User: What surface does the binder cover on this target, a MORN variant repeat protein from Beijerinckia?

Target: MIETEADGTRRYLKDGQLHRLEGPAIEAPDGSTEWFFEGKRHREGGPAIEDASGLQEWFQNGELHREDGPAVIDPDGDLEWYQHGKRHRDDGPAIEYADGGKFWLRHGLLHREDGPAVERKEGENEFWLNDRQMLFEEWLDALGLTDDGRQALLDKLSGE

Starting binder, a helical minibinder of 85 residues: MSTKDAALLKKLVRVLKRHGYGTAKAANQLADRVNELLAEGESEAAYRAIREFLEEHGAPQTKRDLMEKLGFFRERAERILELIR

Modelled complex:
């Protein structure tokens, strides 16, 4: 079923739910689109939301999700990585703000084992494990490294 | 108003829409109004429009809720509240 709103927005429905397999289930006159499967935002192989501002958001089964790239690309340059509705990235910051802020998260929790989980362009860096903020020495001790591993990490962080 | 503050307010509106506050039409109208007001230098009117939307739709208005329900980090949540106060 296709319904057209007064402003020209088209909605694709199946059994009263937004749904379309081969294209967006919402098409607005300004070019904005939203993809739905059985009433939930969902798209494989591309963003489920693309609007005229340049916003792009990836969803699977109603949750923000993208495996190898940011699941949110804001028009202001902010980038956010999500898996299964939670901020997450294994090999880098899960949030990269356009102003230079970078935040490492795993499964929605601030966490980083090879450096500060919060980096700022201006301001102090912060060390976090599993959403628990620590002093640098506490953080380093909590990692449970060998003497050689500890020295290697210290060398990396100092640039030596 | 700085370019960074304007971008933050515009992002707040996008995040409110993502979380389903208001109808999609109401959220889009807020976004258009905020964009227009900020472009015209009408910062106080933009703040008012956002506050009214938050109240009308029961959206988060505390630092804790901005962080926990909308996902803003402390500094951005604090700045949002300073701007829309």
């Amino acid at each position: 079923m296709i319904e057209t709103e007064a402003d020209g927005t088209r909605r694709y429905l199946k059994d009263g739910q937004l749904h379309r397999l081969e294209g967006p289930a919402i098409e607005a006159p300004d070019g904005s689109t939203e993809w739905f499967f059985e009433g939930k935002r969902h798209r494989e192989g591309g963003p489920a939301i693309e609007d005229a501002s340049g916003l792009q958001e990836w969803f699977q089964n109603g949750e923000l999700h993208r495996e190898d790239g940011p699941a949110v690309i804001d028009p202001d340059g902010d980038l956010e990585w999500y898996q299964h509705g939670k901020r997450h990235r294994d090999d880098g910051p899960a949030i990269e703000y356009a102003d230079g802020g970078k935040f490492w998260l795993r499964h929605g929790l601030l966490h980083r084992e090879d450096g500060p989980a919060v980096e700022r362009k201006e301001g102090e860096n912060e060390f976090w494990l599993n959403d628990r903020q620590m002093l640098f020495e506490e953080w380093l001790d909590a990692l449970g490294l060998t003497d050689d591993g500890r020295q290697a990490l210290l060398d990396k962080l100092s640039g030596e | 108003m700085s370019t960074k503050d304007a971008a933050l307010l515009k992002k707040l509106v996008r995040v409110l829409k993502r979380h389903g506050y208001g109808t999609a039409k109401a959220a889009n109208q807020l976004a258009d109004r905020v964009n227009e007001l900020l472009a015209e230098g009408e910062s106080e009117a933009a703040y008012r429009a956002i506050r009214e939307f938050l109240e009308e739709h029961g959206a988060p208005q505390t630092k804790r809720d901005l962080m926990e329900k909308l996902g803003f980090f402390r500094e951005r949540a604090e700045r949002i509240l300073e701007l829309i106060r």

Advisor: It covers a face of strands and loops, rich in acidic side chains and dotted with hydrophobic ones. All structures and binding effects here come from computation, not experiment.

User: Binder Arg76, in helix 5, forms salt bridges with target Asp78 and Asp99 and rests on Tyr97. Does R76W damage the interface?

Advisor: Yes, predicted binding suffers badly. The binder adopts another pose, where tryptophan has no lasting contact. Those aspartates probably need a positive partner.

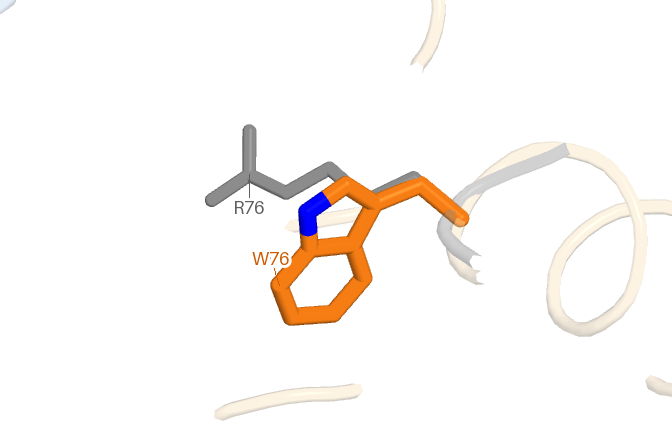
R76W, with the old binder laid onto the new pose and no target residue near enough to draw; close-ups show old side chains gray, new ones orange and target residues blue. Each close-up shows one of several predicted models, with close polar atoms joined by dashes; some don't hold up in repeat predictions, and the text doesn't count them.

User: Binder Tyr47, in helix 3, makes no steady target contact. If I introduce Y47K, does binding go down?

Advisor: No, predicted binding goes up, and this becomes the parent sequence, the base for further mutants. Lys47 also lacks contacts, but binder Lys17 gains a salt bridge with target Glu34, suggesting an indirect effect.

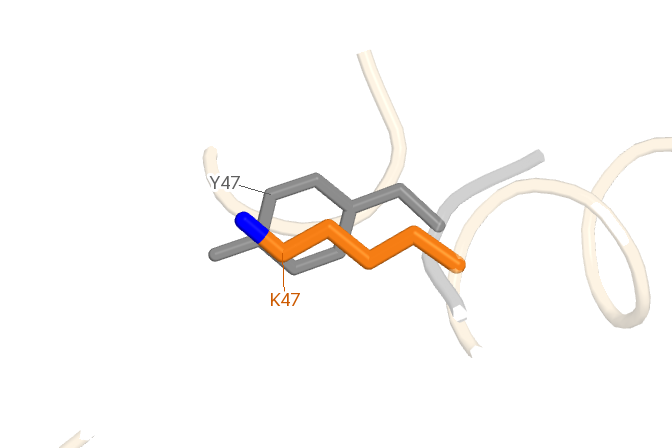
Y47K, with no target residue close enough to draw.

User: Binder Lys11, in helix 1, lies against target Asp74 and pairs with Asp78 and Glu80. Is K11H favourable?

Advisor: No, it is predicted to be very unfavourable. The pose changes, and histidine hydrogen-bonds to target Asp76. Shorter and mostly neutral, it probably cannot satisfy the acidic cluster.

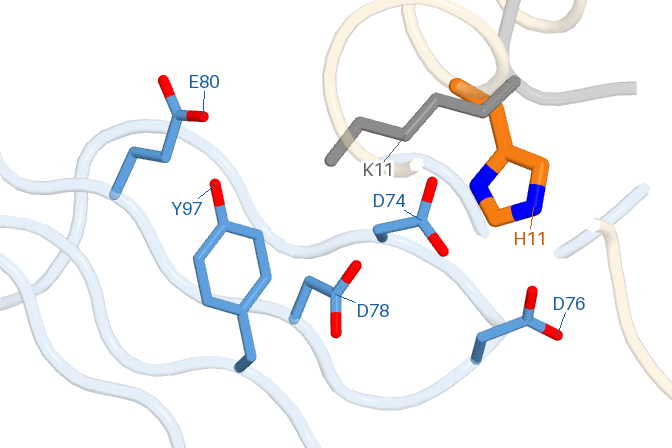
K11H, with target Asp74, Asp76, Asp78, Glu80 and Tyr97.

User: Binder Phe73, in a loop, covers target Ile95, Tyr97, Phe103 and Leu110. Binder Arg74 pairs with target Glu126, near Arg120. Does F73I with R74M improve or worsen binding?

Advisor: It worsens predicted binding. Isoleucine reaches only Tyr97 and Phe103, and methionine has no steady partner. Reduced hydrophobic coverage may be responsible, though neither substitution is isolated.

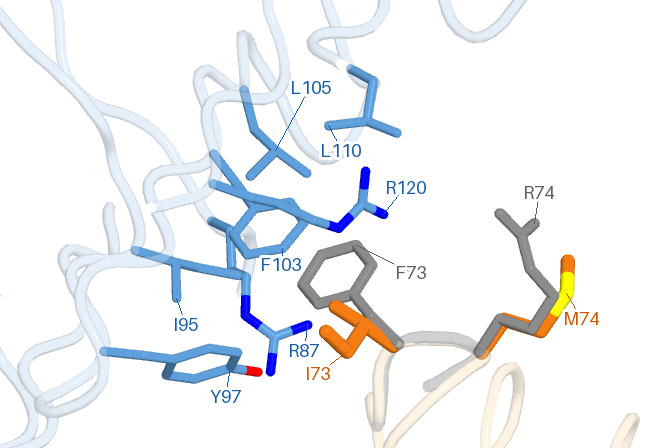
F73I and R74M, with target residues including Ile95, Tyr97, Phe103, Leu110 and Arg120.

User: Binder Lys17, Glu75 and Arg76 pair with target Glu34, Arg120 and Asp78, respectively. Do K17R, E75Q and R76L together damage the interface?

Advisor: Yes, binding likely suffers severely. In a different pose, Arg17 meets target Glu80, Ile95, Tyr97 and Phe103, while Gln75 and Leu76 hold nothing. Losing two charged anchors from helix 5 is a plausible cause.

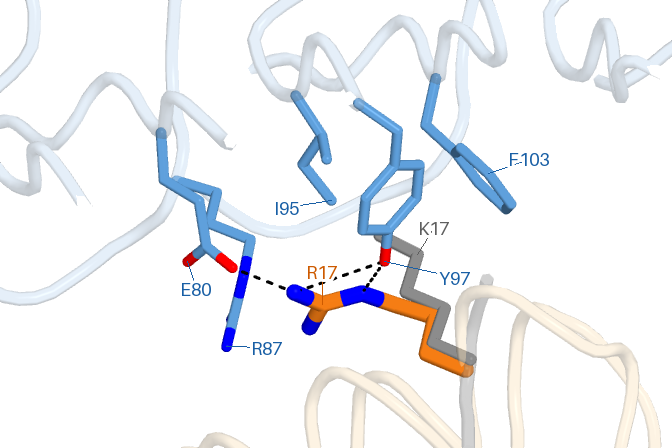
K17R, with the old binder laid onto the new pose, near target Glu80, Arg87, Ile95, Tyr97 and Phe103.

User: Binder His57, in helix 3, has no steady contact, and Arg74 sits by target Glu126 and Arg120. With H57Y and R74E, does binding go down?

Advisor: No, it holds about steady in the prediction, and the parent sequence stays. Neither new residue engages the target. Losing an attraction and a repulsion together may cancel out.

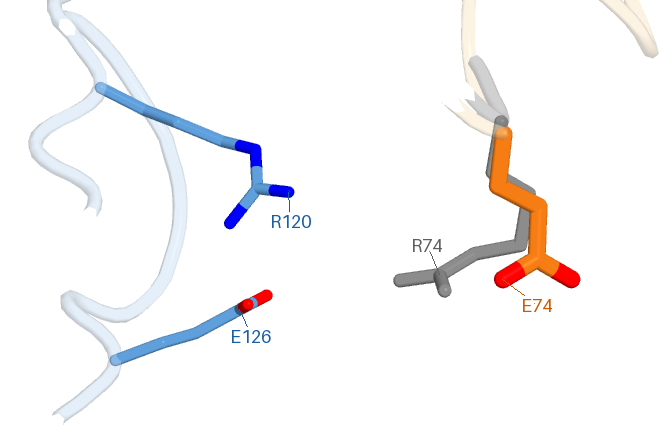
R74E, with target Arg120 and Glu126.

User: Binder Arg18 pairs with target Glu57 and touches Leu64 and Val72, while binder Val34 and Ile50 lack steady contacts. Is combining R18I, V34I and I50V favourable?

Advisor: Yes, it is predicted to be favourable, and all three enter the parent sequence. Ile18 nestles against target Ile49 and Leu55, its backbone hydrogen-bonding to Arg41, and binder Lys17 switches from target Glu34 to Asp30. The hydrophobic fit may help, but Ile34 and Val50, though without contacts, could contribute.

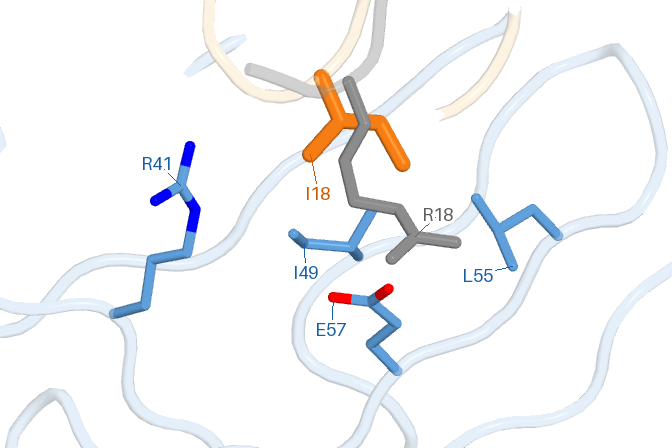
R18I, with the old binder laid onto the new pose, near target Arg41, Ile49, Leu55 and Glu57.

User: Ile18 now has that patch, and binder Arg76 still holds target Asp78 and Tyr97. Does I18V with R76E improve or worsen binding?

Advisor: It greatly worsens predicted binding. The binder repositions, putting Val18 against target Tyr97 and Asp99 and leaving Glu76 unpartnered. Repulsion from Asp78 seems likely, although the smaller valine may matter too.

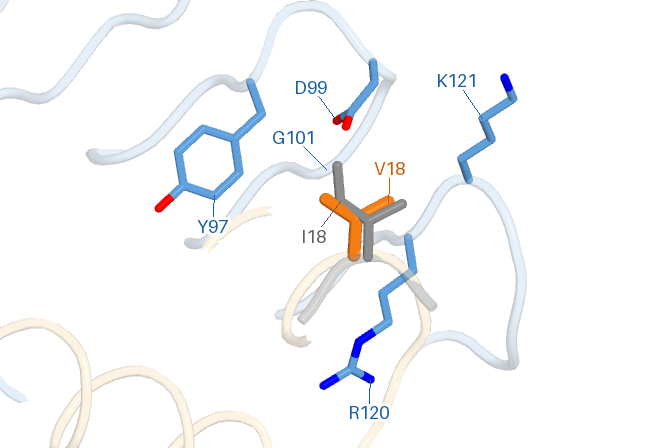
I18V, with the old binder laid onto the new pose, near target residues including Tyr97 and Asp99.

User: Binder Ala7 grazes target Asp76, Lys11 holds its acidic cluster, and Arg14 bridges target Asp74 and Asp76. Do A7S, K11R and R14Y damage the interface?

Advisor: Yes, predicted binding suffers heavily, and the pose shifts. Ser7 hydrogen-bonds to target Asp76, Arg11 turns to Glu57, and Tyr14 leans on Leu55. These contacts apparently cannot replace the original salt bridges.

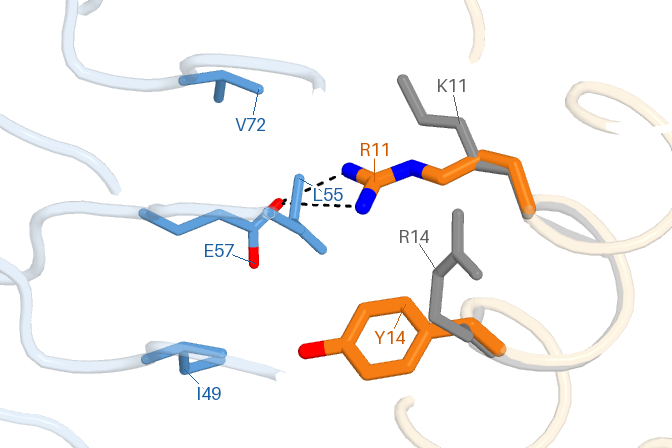
R14Y and K11R, with the old binder laid onto the new pose, near target Ile49, Leu55, Glu57 and Val72.

User: If I introduce only K11M, at the lysine pairing with target Asp78 and Glu80, does binding go down?

Advisor: Yes, predicted binding drops sharply, and no reliable pose emerges. Methionine has similar length but no charge, suggesting that the charge is crucial.

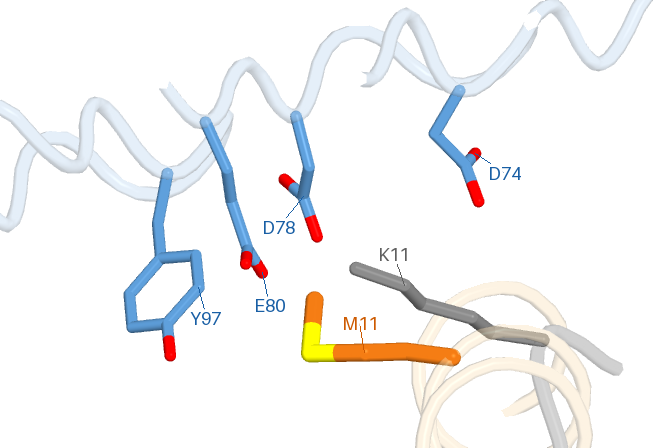
K11M, with target Asp74, Asp78, Glu80 and Tyr97.

User: In the parent sequence, Arg74 now pairs with target Asp131, and Glu75 contacts target Phe103 and Arg120. Is K11M with R74L and E75L favourable?

Advisor: No, it is computed to be highly unfavourable, with the pose again uncertain. K11M does that alone, so this says little about the leucines.

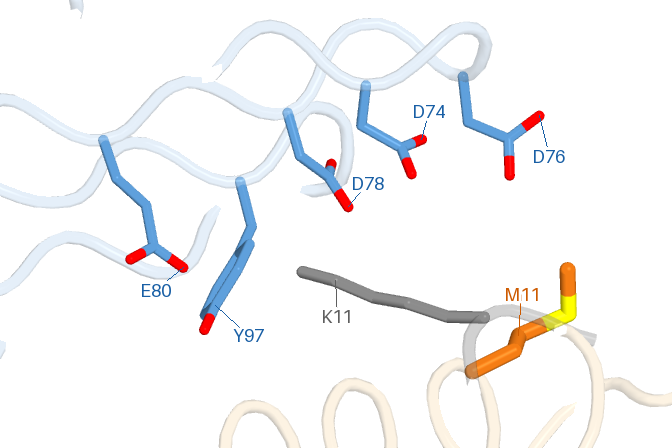
K11M, with target Asp74, Asp76, Asp78, Glu80 and Tyr97.

User: Binder Gly71 hydrogen-bonds through its backbone to target Arg87, and Glu75 pairs with target Arg120. Does G71A with E75N improve or worsen binding?

Advisor: It worsens predicted binding considerably. The binder sits differently, and neither new residue keeps a contact. Alanine may strain the loop, while asparagine cannot form the salt bridge; either could be responsible.

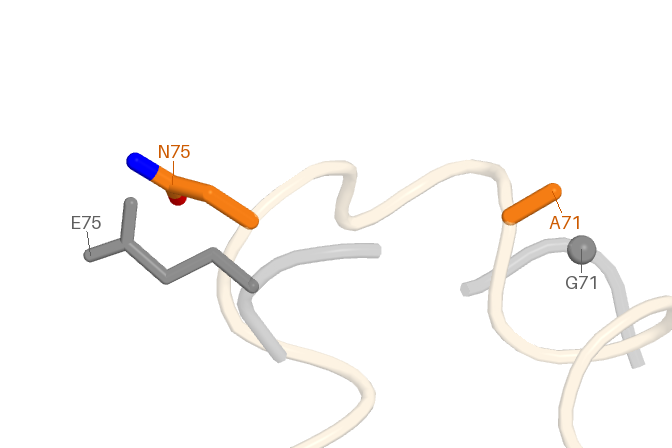
E75N and G71A, with the old binder laid onto the new pose and no target residue close enough to draw.

User: Binder Lys17 now engages target Asp30, Ser32 and Asp51, while Lys11 and Glu75 retain their partners. Do K11R, K17R and E75D damage the interface?

Advisor: Yes, binding likely suffers greatly, despite the conserved charges. Asp75 keeps target Phe103 and Arg120, but Arg11 trades Asp78 and Glu80 for Glu57 and Asp74, and Arg17 only brushes Ala28 and Ser32. Side-chain shape probably matters alongside charge.

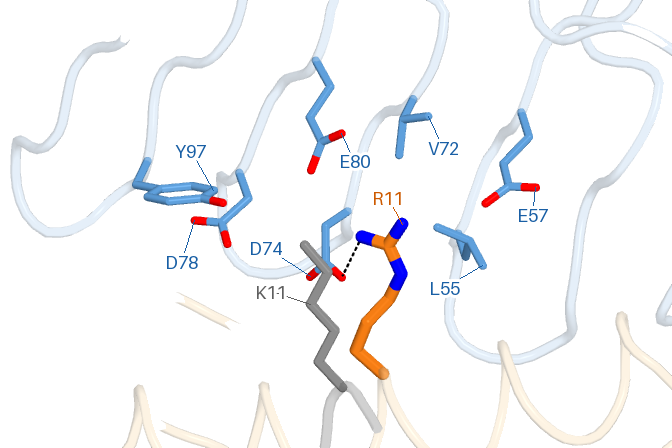
K11R, with target residues including Glu57, Asp74, Asp78 and Glu80.

User: Binder His57 still has no partner, and Arg74 pairs with target Asp131. If I introduce H57Y and R74E into this parent sequence, does binding go down?

Advisor: No, predicted binding rises, and both are carried forward. Neither makes a steady contact, so the contacts leave the gain unexplained. The same pair looked neutral earlier, suggesting that the surrounding sequence matters.

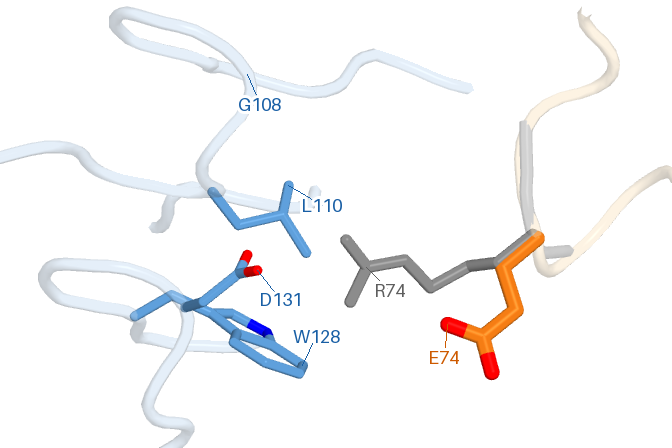
R74E, with target Gly108, Leu110, Trp128 and Asp131.

User: Binder Arg14 bridges target Asp74 and Asp76, and Lys17 bridges target Asp30 and Asp51. Is R14K with K17R favourable?

Advisor: No, it is predicted to be strongly unfavourable, with no dependable pose. Each site may prefer its original charged group, though the two effects cannot be separated.

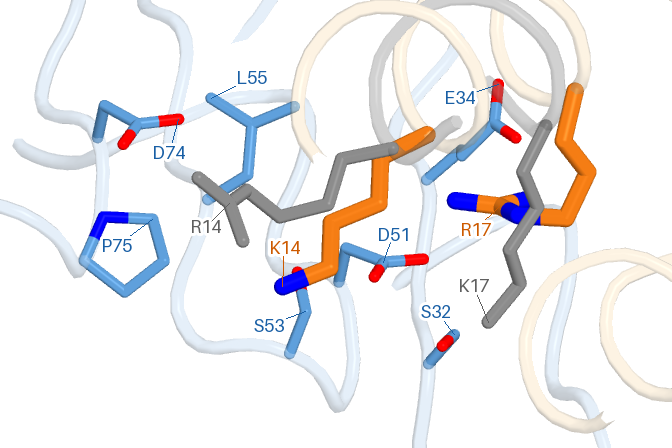
R14K and K17R, with the mutant laid onto the earlier pose, near target residues including Ser32, Asp51 and Asp74.

User: Binder Ala7 and Phe72 lightly touch target Asp76 and Arg87, respectively. Does A7F with F72M improve or worsen binding?

Advisor: It makes predicted binding much worse. In a new pose, Phe7 lies on target Leu55 and Asp74, and Met72 has no steady contact. The bulky ring may displace helix 1, or the loop may need Phe72.

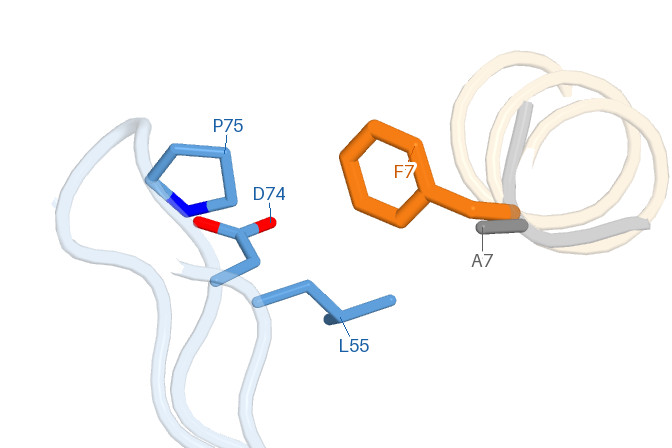
A7F, with the old binder laid onto the new pose, near target Leu55, Asp74 and Pro75.

User: Which design is best overall, and what does this target want?

Advisor: The best carries R18I, V34I, Y47K, I50V, H57Y and R74E. It has a confidently modelled interface and far better predicted binding than the start.

Final binder: MSTKDAALLKKLVRVLKIHGYGTAKAANQLADRINELLAEGESEAAKRAVREFLEEYGAPQTKRDLMEKLGFFEERAERILELIR

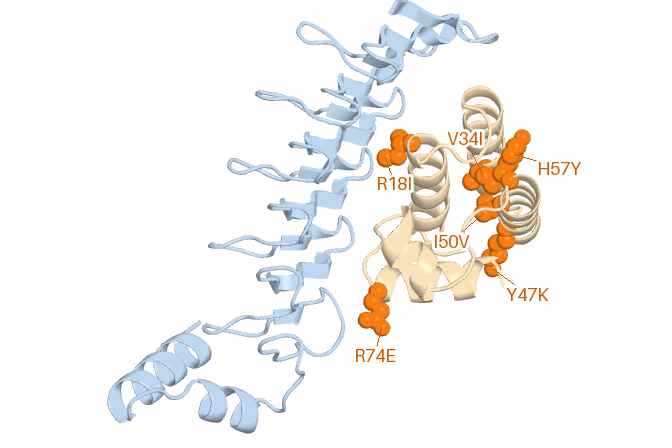
The final complex, with the target pale blue, the binder pale orange and substituted side chains as orange spheres.

The predictions favor positive side chains placed precisely against the target's acids: binder Lys11 at Asp78 and Glu80, Arg14 at Asp74 and Asp76, Lys17 at Asp30 and Asp51, and Arg76 at Asp78. The evidence is clearest for Lys11 and Arg76, which are also substituted singly.

They also favor hydrophobic binder residues, Ile18 on target Ile49 and Leu55 and Phe73 on target Ile95, Phe103 and Leu110. Nearby, binder Gly71 offers its backbone to target Arg87, and an acid at binder position 75 meets target Arg120.

Avoid neutralising or reversing the anchoring charges, and be wary of swapping lysine and arginine in helix 1 or adding bulk at binder position 7. Positions without steady target contacts appear to offer more freedom.